User: The target is a Panacea domain-containing protein: MYKALDIARYILYIYTQMGLPITNLKLQKMLYFVQRESLRVNDEAMFKEVIEAWQFGPVVPEVYYRYAGYGGMKIEVFEDPKIYINSNDINLIDNVIERYKNQNPWLMVDETHSRGLAWDRACSNCQSFYHPIISLEEIKNYG

The starting minibinder is: SINPPRDMYMNADLTREEKLAAIKENLKLLGQAIQEAKEENRPINPAFVIWYKQLEEVYEEIQ

Modelled complex:
């Protein structure tokens, strides 16, 4: 199990190396989809930090606020963050990276908003100023 | 938040020109998402149109 910020730095680095740097919006969707894949494939969380249901879909607030200074700008990480991630988990993350590499972040948001899925279920009592936690069980079963 | 697109830029450590460029790119991407859903006859969260209008308002405010 890894820190969410370490997974984020790996994702940002790989997208930068591909010449496809991403914004904080897409980074949050990537973290969600990596967590979902890890729970589906390995029955284990990739990271422990909470995921909240925000209006633009699932967010890892700890990572979101670290990069909030970028606003809507693309986040470039040119230096290898030198983070240890085992080969099985690297392959999992790389597959999610490849799947979404050309995807519009707003279509990723729309995917997470699908009726009956984890975000929608968490937001059934959602108010604009309330960010409910999306549990790991919800992500695994309804992500 | 009652204006999520505005909140995205209010605390950013960006110059005015950087904010305007980022908002313009975001308007393009959000507009493309709305158009793709329309072309595929696929429903999309109606808030996307509201957020598009809110982004336009933020652009005009900063401009």
């Amino acid at each position: 199990m890894y820190k969410a910020l370490d997974i984020a730095r790996y994702i940002l680095y790989i997208y930068t190396q591909m010449g496809l740097p991403i914004t904080n919006l897409k980074l949050q969707k990537m973290l969600y989809f990596v967590q979902r894949e890890s729970l589906r494939v390995n029955d284990e969380a990739m990271f422990k930090e909470v995921i909240e249901a925000w209006q633009f879909g699932p967010v890892v607030p700890e990572v979101y606020y670290r990069y909030a200074g970028y606003g809507g700008m693309k986040i470039e990480v040119f230096e290898d963050p030198k983070i240890y991630i085992n080969s099985n988990d690297i392959n999992l993350i790389d597959n999610v990276i490849e799947r979404y590499k050309n995807q519009n972040p707003w279509l990723m948001v729309d995917e997470t908003h699908s009726r009956g899925l984890a975000w929608d279920r968490a937001c059934s009592n959602c108010q604009s100023f309330y960010h409910p936690i999306i549990s790991l069980e919800e992500i695994k079963n309804y992500g | 938040s009652i204006n999520p697109p505005r909140d995205m830029y209010m605390n950013a450590d960006l110059t005015r020109e950087e904010k305007l460029a980022a908002i313009k790119e975001n308007l393009k991407l959000l507009g493309q998402a709305i158009q793709e859903a329309k072309e595929e006859n696929r429903p999309i969260n109606p808030a996307f149109v509201i957020w598009y209008k809110q982004l336009e308002e933020v652009y005009e405010e900063i401009q």

All structures here are modelled, so every effect on binding is a prediction, not a measurement.

Would the D13W+A33S variant be a stronger or a weaker candidate?

Reply: Weaker, the predictions suggest. Binder D13 forms a backbone hydrogen bond with target G69, which W13 only grazes. S33 keeps alanine's contacts with target W106 and L107 but brings a hydroxyl to a nonpolar patch. Either mutation could be responsible.

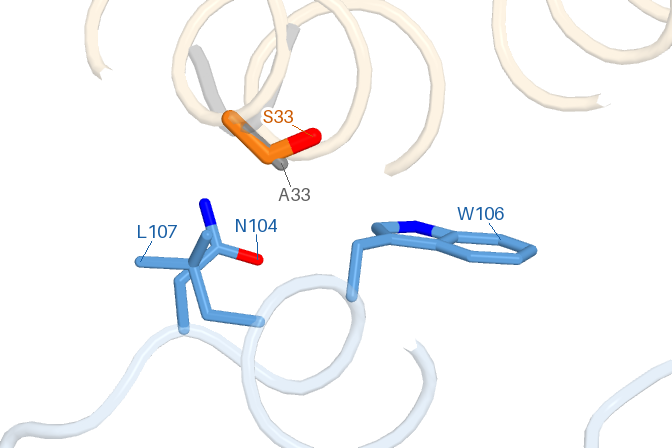
A33S beside target N104, W106 and L107, with the old side chain gray, the new one orange and target residues blue. Throughout, dashed lines are the polar contacts of just the one model drawn; a bond that most other predictions lack is treated as absent in the text.

User: True or false: S1K+L14M+E18K+L30G binds less well than the current lead.

Reply: True, predicted binding is far weaker. Glycine removes the side chain resting on target W106, K1 loses the backbone hydrogen bond to target Q55, M14 leaves target Y70, and K18 only brushes target M73. The binder also shifts, taking its P4 and P5 off target F56.

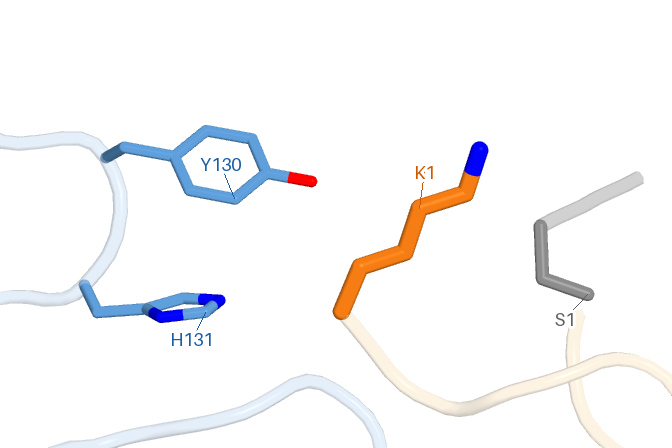
S1K near target Y130 and H131, with the old binder laid onto the new pose.

User: Does L30V+E36V+R42K+W51Y make a better or a worse binder?

Reply: A much worse one, as modelled. The valines contact target W106 and L107, but K42 loses the salt bridge to target D110. Y51 hydrogen-bonds to the backbone of target Q55 while giving up target H113, so a smaller ring may cover this surface poorly.

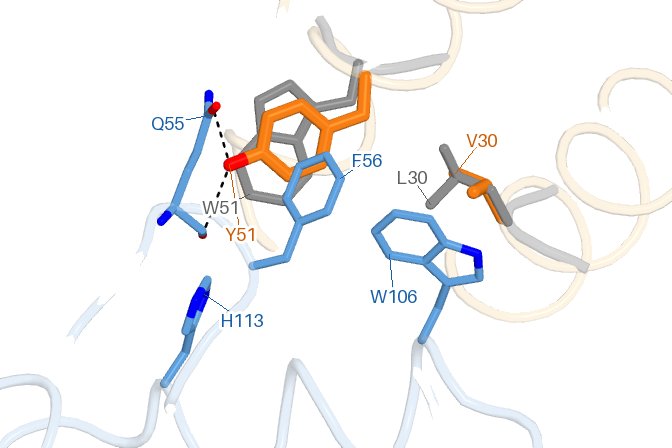
W51Y+L30V with target Q55, F56, W106 and H113.

User: Should L30Y+F48L be avoided?

Reply: Yes, predicted binding drops sharply. Binder L30 and F48 both lie against target W106, with F48 also reaching target V109 and D110. The variant cannot be placed reliably, so a disrupted fit around that tryptophan is only an inference.

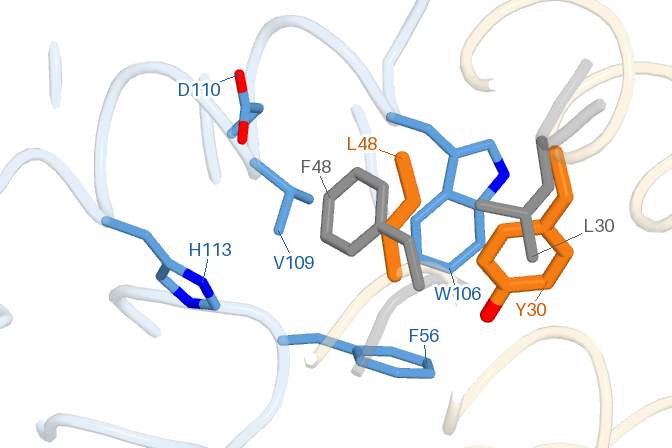
F48L+L30Y with target F56, W106, V109, D110 and H113.

User: Briefly: N11L+D13N+P43N+I44S and binding?

Reply: Predicted to impair it greatly. L11 makes no lasting contact, and N13 keeps the backbone bond to target G69. N43 and S44 let go of target D110, and binder R42 loses its salt bridge there, so the cost may come from that whole loop disengaging.

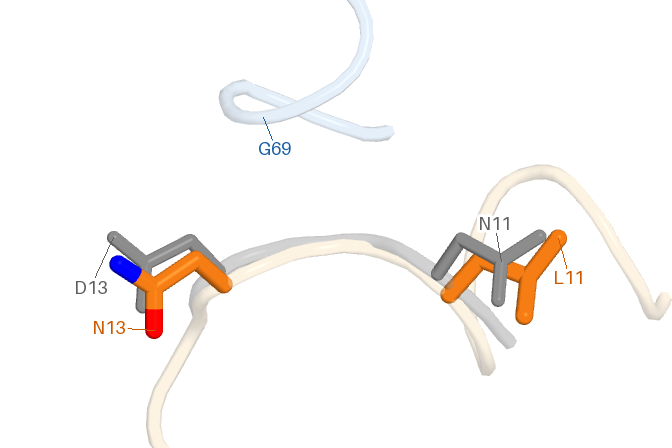
D13N+N11L near target G69.

User: Is D13R+E18D+E36Y+R42K a stronger or a weaker candidate?

Reply: Neither; it is predicted to be equivalent, so the starting design remains the current lead. R13 keeps the backbone bond to target G69, D18 stays on target M73, and Y36 settles against target L107. K42 loses the salt bridge to target D110, perhaps offset by a new hydrogen bond there from binder N45.

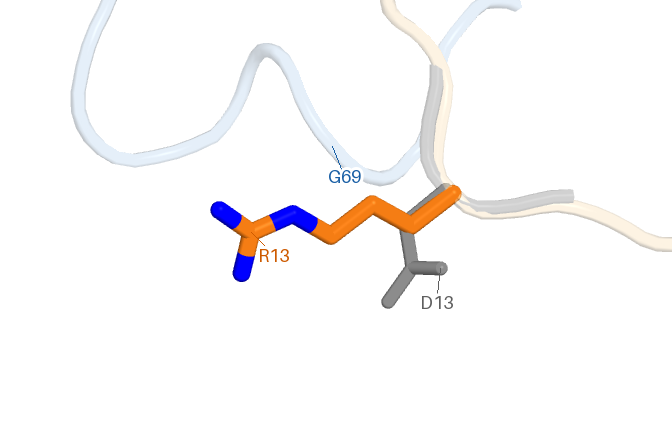
D13R beside target G69.

User: True or false: L29Q+A33N+P43N+W51L falls short of the current lead.

Reply: True, by a wide predicted margin. It replaces the binder's nonpolar L29, A33 and W51, which cover target N104 through L107 as well as Q55, F56 and H113. No dependable binding arrangement emerges, so contacts cannot single out a cause.

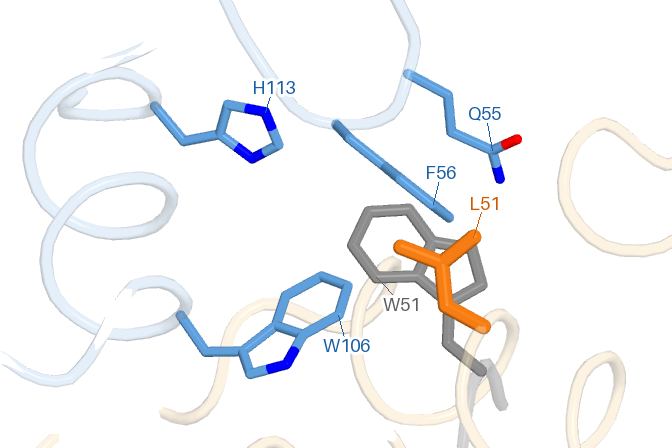
W51L with target Q55, F56, W106 and H113.

User: Does P5F+N11S+N26D+I44L give a better or a worse binder?

Reply: A better one by prediction, and it becomes the current lead. Where proline meets only target F56, F5 also reaches target W106, plausibly joining the two in an aromatic cluster. D26 keeps asparagine's hydrogen bond to that tryptophan, while S11 and L44 make no stable contact. This round does not isolate any one mutation.

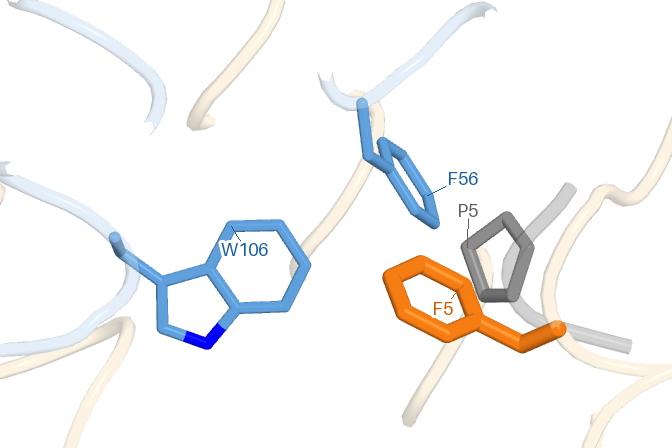
P5F with target F56 and W106.

User: Should D26N+L30A be avoided?

Reply: Yes, computed binding falls. Both positions still contact target W106, and the hydrogen bond survives, so the contacts leave this unexplained. Alanine may bury less of the ring, or aspartate may be the better acceptor for its NH.

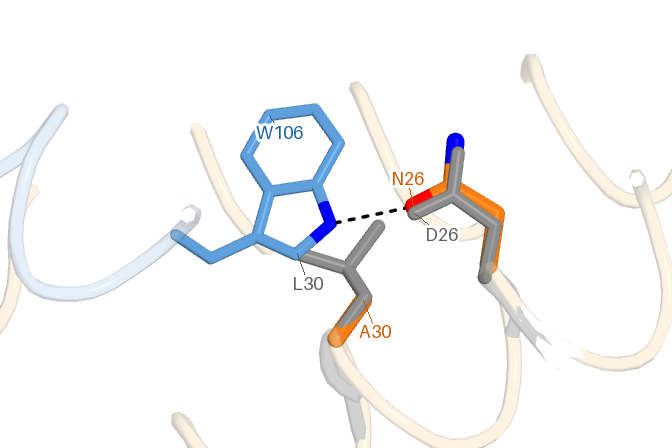
D26N+L30A beside target W106.

User: In brief, what does L29T+W51V do to binding?

Reply: It is expected to impair it. T29 keeps the backbone bond to target N104 but loses leucine's packing against target N104 and P105. V51 still meets target F56 and W106 but no longer V109 or H113. Both replacements are probably too short.

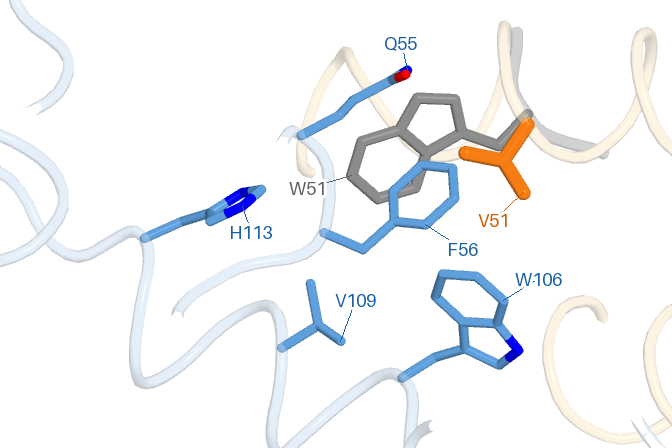
W51V with target Q55, F56, W106, V109 and H113.

User: Would P4A+R16K+K28E+E56Q be stronger or weaker?

Reply: Neither; predicted binding is comparable, and the current lead stays. A4 holds target F56 without proline's contact with target Q55. The other mutated positions have no lasting target contact, and a new salt bridge from binder E25 to target K74 brings no evident net gain.

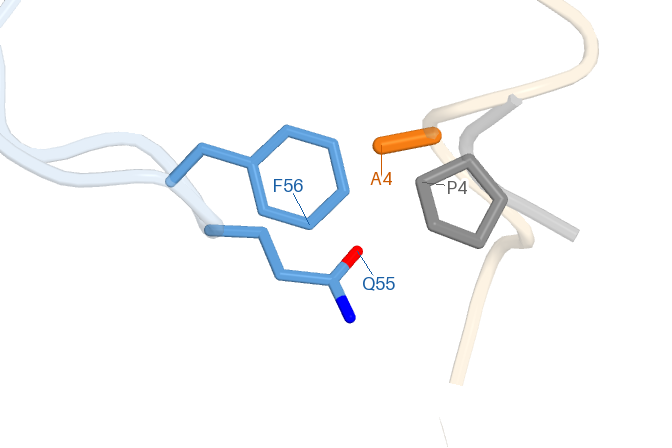
P4A beside target Q55 and F56.

User: True or false: with P4A+N45Y, the binder no longer matches the current lead.

Reply: False; it is predicted to bind better, and both mutations carry forward. Binder N45 hydrogen-bonds to target H113, whereas Y45 lies against target H113 and W119 and bonds through its backbone to target D110. Binder M8 also gains target L25, and binder S11 bonds to the backbone of target G69. Since P4A also appears in the previous, neutral round, tyrosine's broad ring is the likelier contributor.

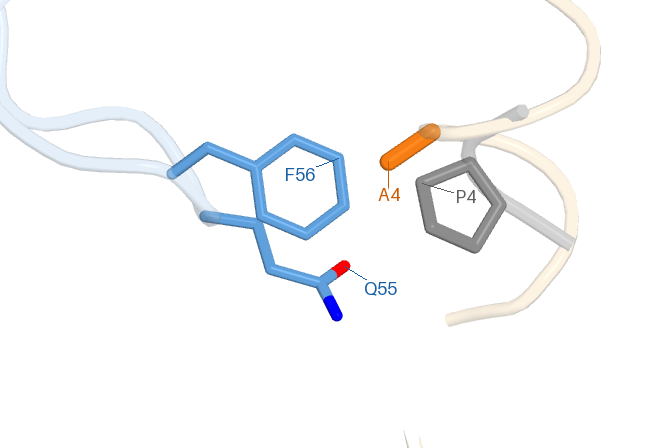
P4A with target Q55 and F56.

User: Is the binder better or worse with S11D+A22N+L29H+Y45H?

Reply: Far worse, in the predictions. D11 loses the bond to target G69. Both histidines keep their backbone hydrogen bonds, but H29 stops packing against target N104 and P105, and H45 misses target W119. N22 adds target M73, apparently too little to compensate.

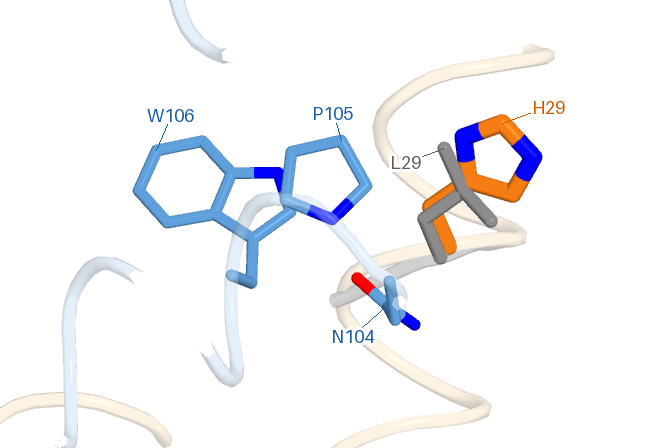
L29H with target N104, P105 and W106.

User: Should I avoid L44F+Q54M?

Reply: Yes, modelled binding drops steeply. F44 loses leucine's contact with target D110, and M54 loses a faint one with target Q55. Binder M8 also leaves target L25, and binder S11 loses its bond to target G69. These modest changes do not clearly explain so large a drop.

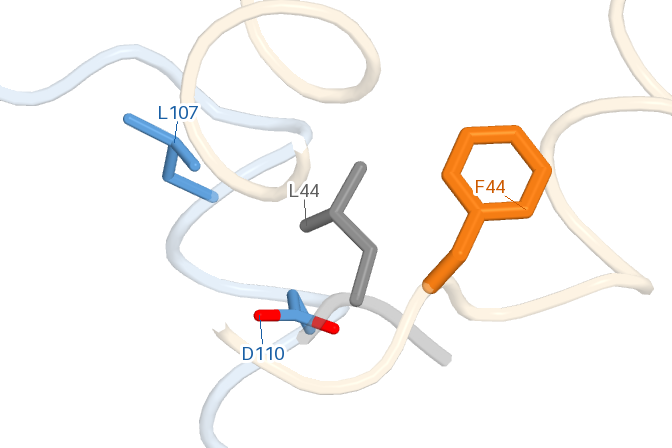
L44F near target L107 and D110.

User: Briefly: Y45S+W51Q and binding?

Reply: A severe predicted loss. S45 gives up target H113 and W119 and only skims D110. Of tryptophan's wide footprint, Q51 retains just target F56, and binder D26 loses its bond to target W106. Smaller polar groups seem unable to replace these rings.

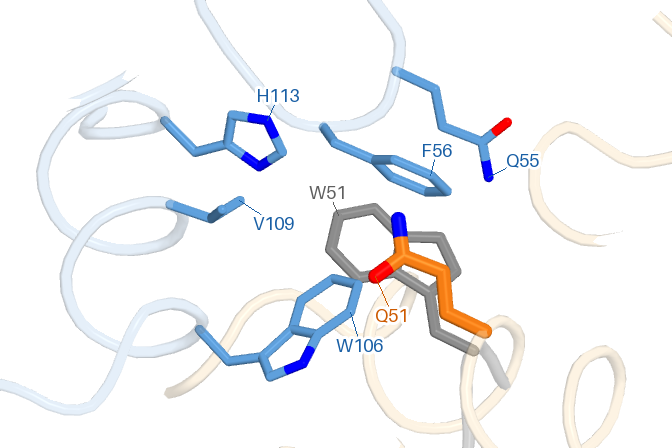
W51Q with target Q55, F56, W106, V109 and H113.

User: Would E18Y+R42Y be a stronger or a weaker candidate?

Reply: Weaker, as computed. Y18, like glutamate, hardly reaches target M73, while Y42 packs against target L107 and D110 where arginine makes only glancing contact. However, binder S1 and A4 lose their interactions with target Q55, and binder M8 leaves target L25, which may outweigh the gain.

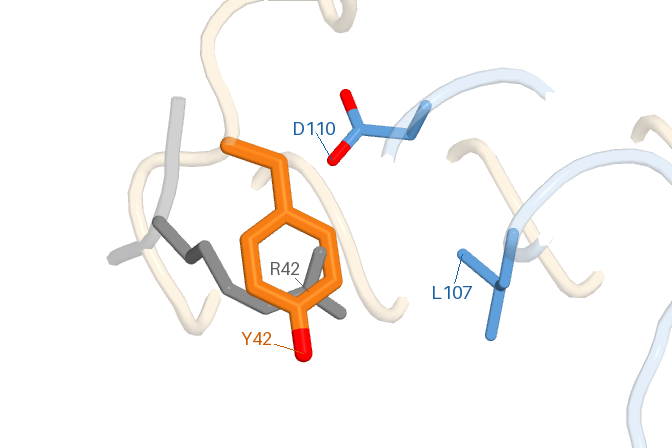
R42Y near target L107 and D110, with the old binder laid onto the new pose.

User: True or false: L30W+F48Y binds less well than the current lead.

Reply: True, it is predicted to bind far less well. As with L30Y+F48L, changing both of these partners of target W106 leaves no trustworthy model of the complex. Crowding by a large ring at binder position 30 could explain both rounds, but neither separates it from the mutation at 48.

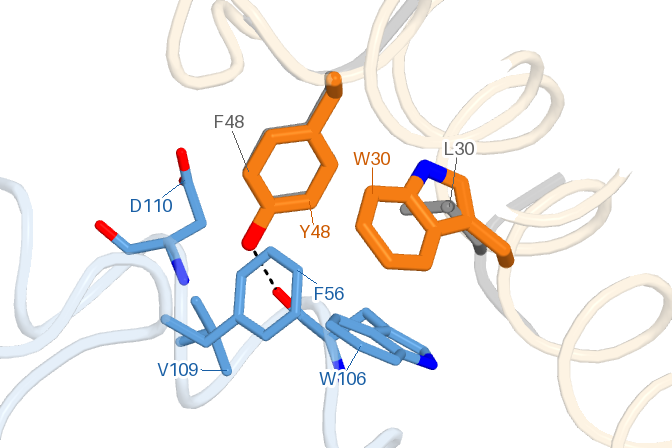
F48Y+L30W with target F56, W106, V109 and D110.

User: Does L14F+L44Y turn this into a better or a worse binder?

Reply: A worse one, by prediction. F14 keeps leucine's contacts with target Y70 and M73, while Y44 loosens contact with target D110. Together with the L44F round, this suggests that rings suit binder position 44 poorly.

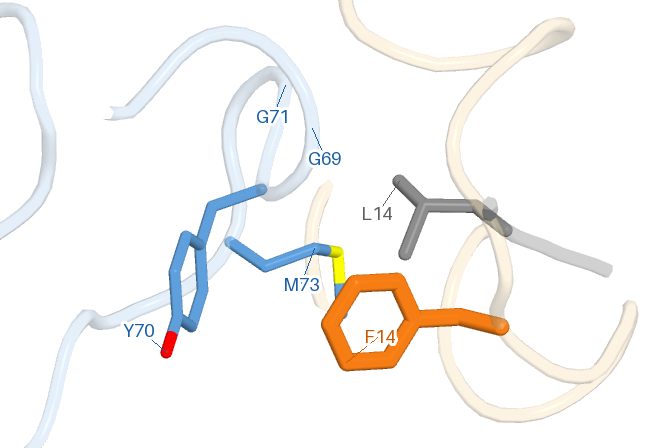
L14F with target G69, Y70, G71 and M73.

User: Should Y9F+S11Y+F48R+W51Q be avoided?

Reply: Yes, expected binding falls heavily. F9 stays on target G72, but Y11 loses the bond to target G69. R48 trades packing against target W106 for a salt bridge to target D110 and a hydrogen bond to target H113, while Q51 again keeps only target F56. The new polar bonds apparently cannot repay the lost aromatic packing.

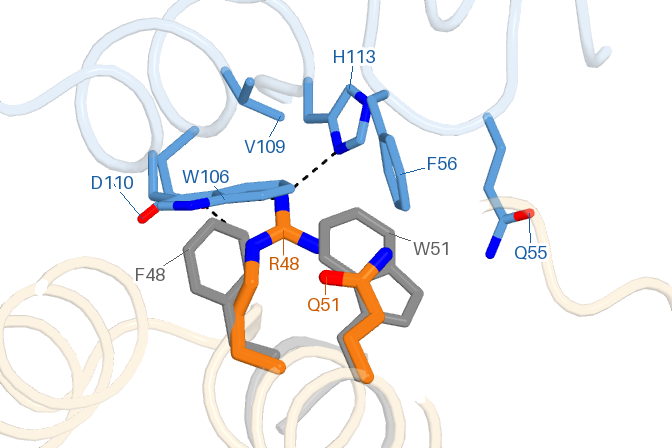
W51Q+F48R with target Q55, F56, W106, V109, D110 and H113.

User: Which design is best overall?

Reply: The one carrying P4A+P5F+N11S+N26D+I44L+N45Y. It is predicted to bind far better than the start, with a confidently modelled interface.

Its sequence is: SINAFRDMYMSADLTREEKLAAIKEDLKLLGQAIQEAKEENRPLYPAFVIWYKQLEEVYEEIQ

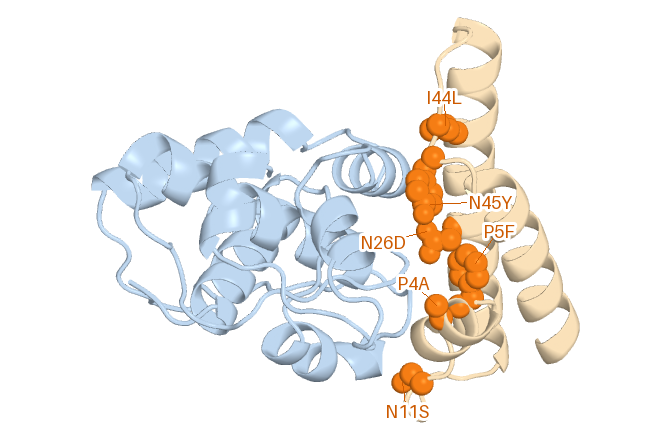
The final complex, with the target pale blue, the binder pale orange and side chains that differ from the start as orange spheres.

User: What does this target want from a binder?

Reply: The predictions favor a nonpolar enclosure of target W106, built from binder F5, M8, L30, F48 and W51, with D26 accepting a hydrogen bond. Binder F5, M8 and W51 also cover target F56. Around that core, they favor tyrosine at binder position 45 against target H113 and W119, leucine at 29 against target N104 and P105, an aliphatic side chain at 44, and serine at 11 to bond with target G69.

Because the mutations come in groups, each preference is an inference. Still, the predictions argue against shrinking binder W51, replacing L30 or F48, putting polar residues at 29 or rings at 44, and trading aromatic packing for charged contacts.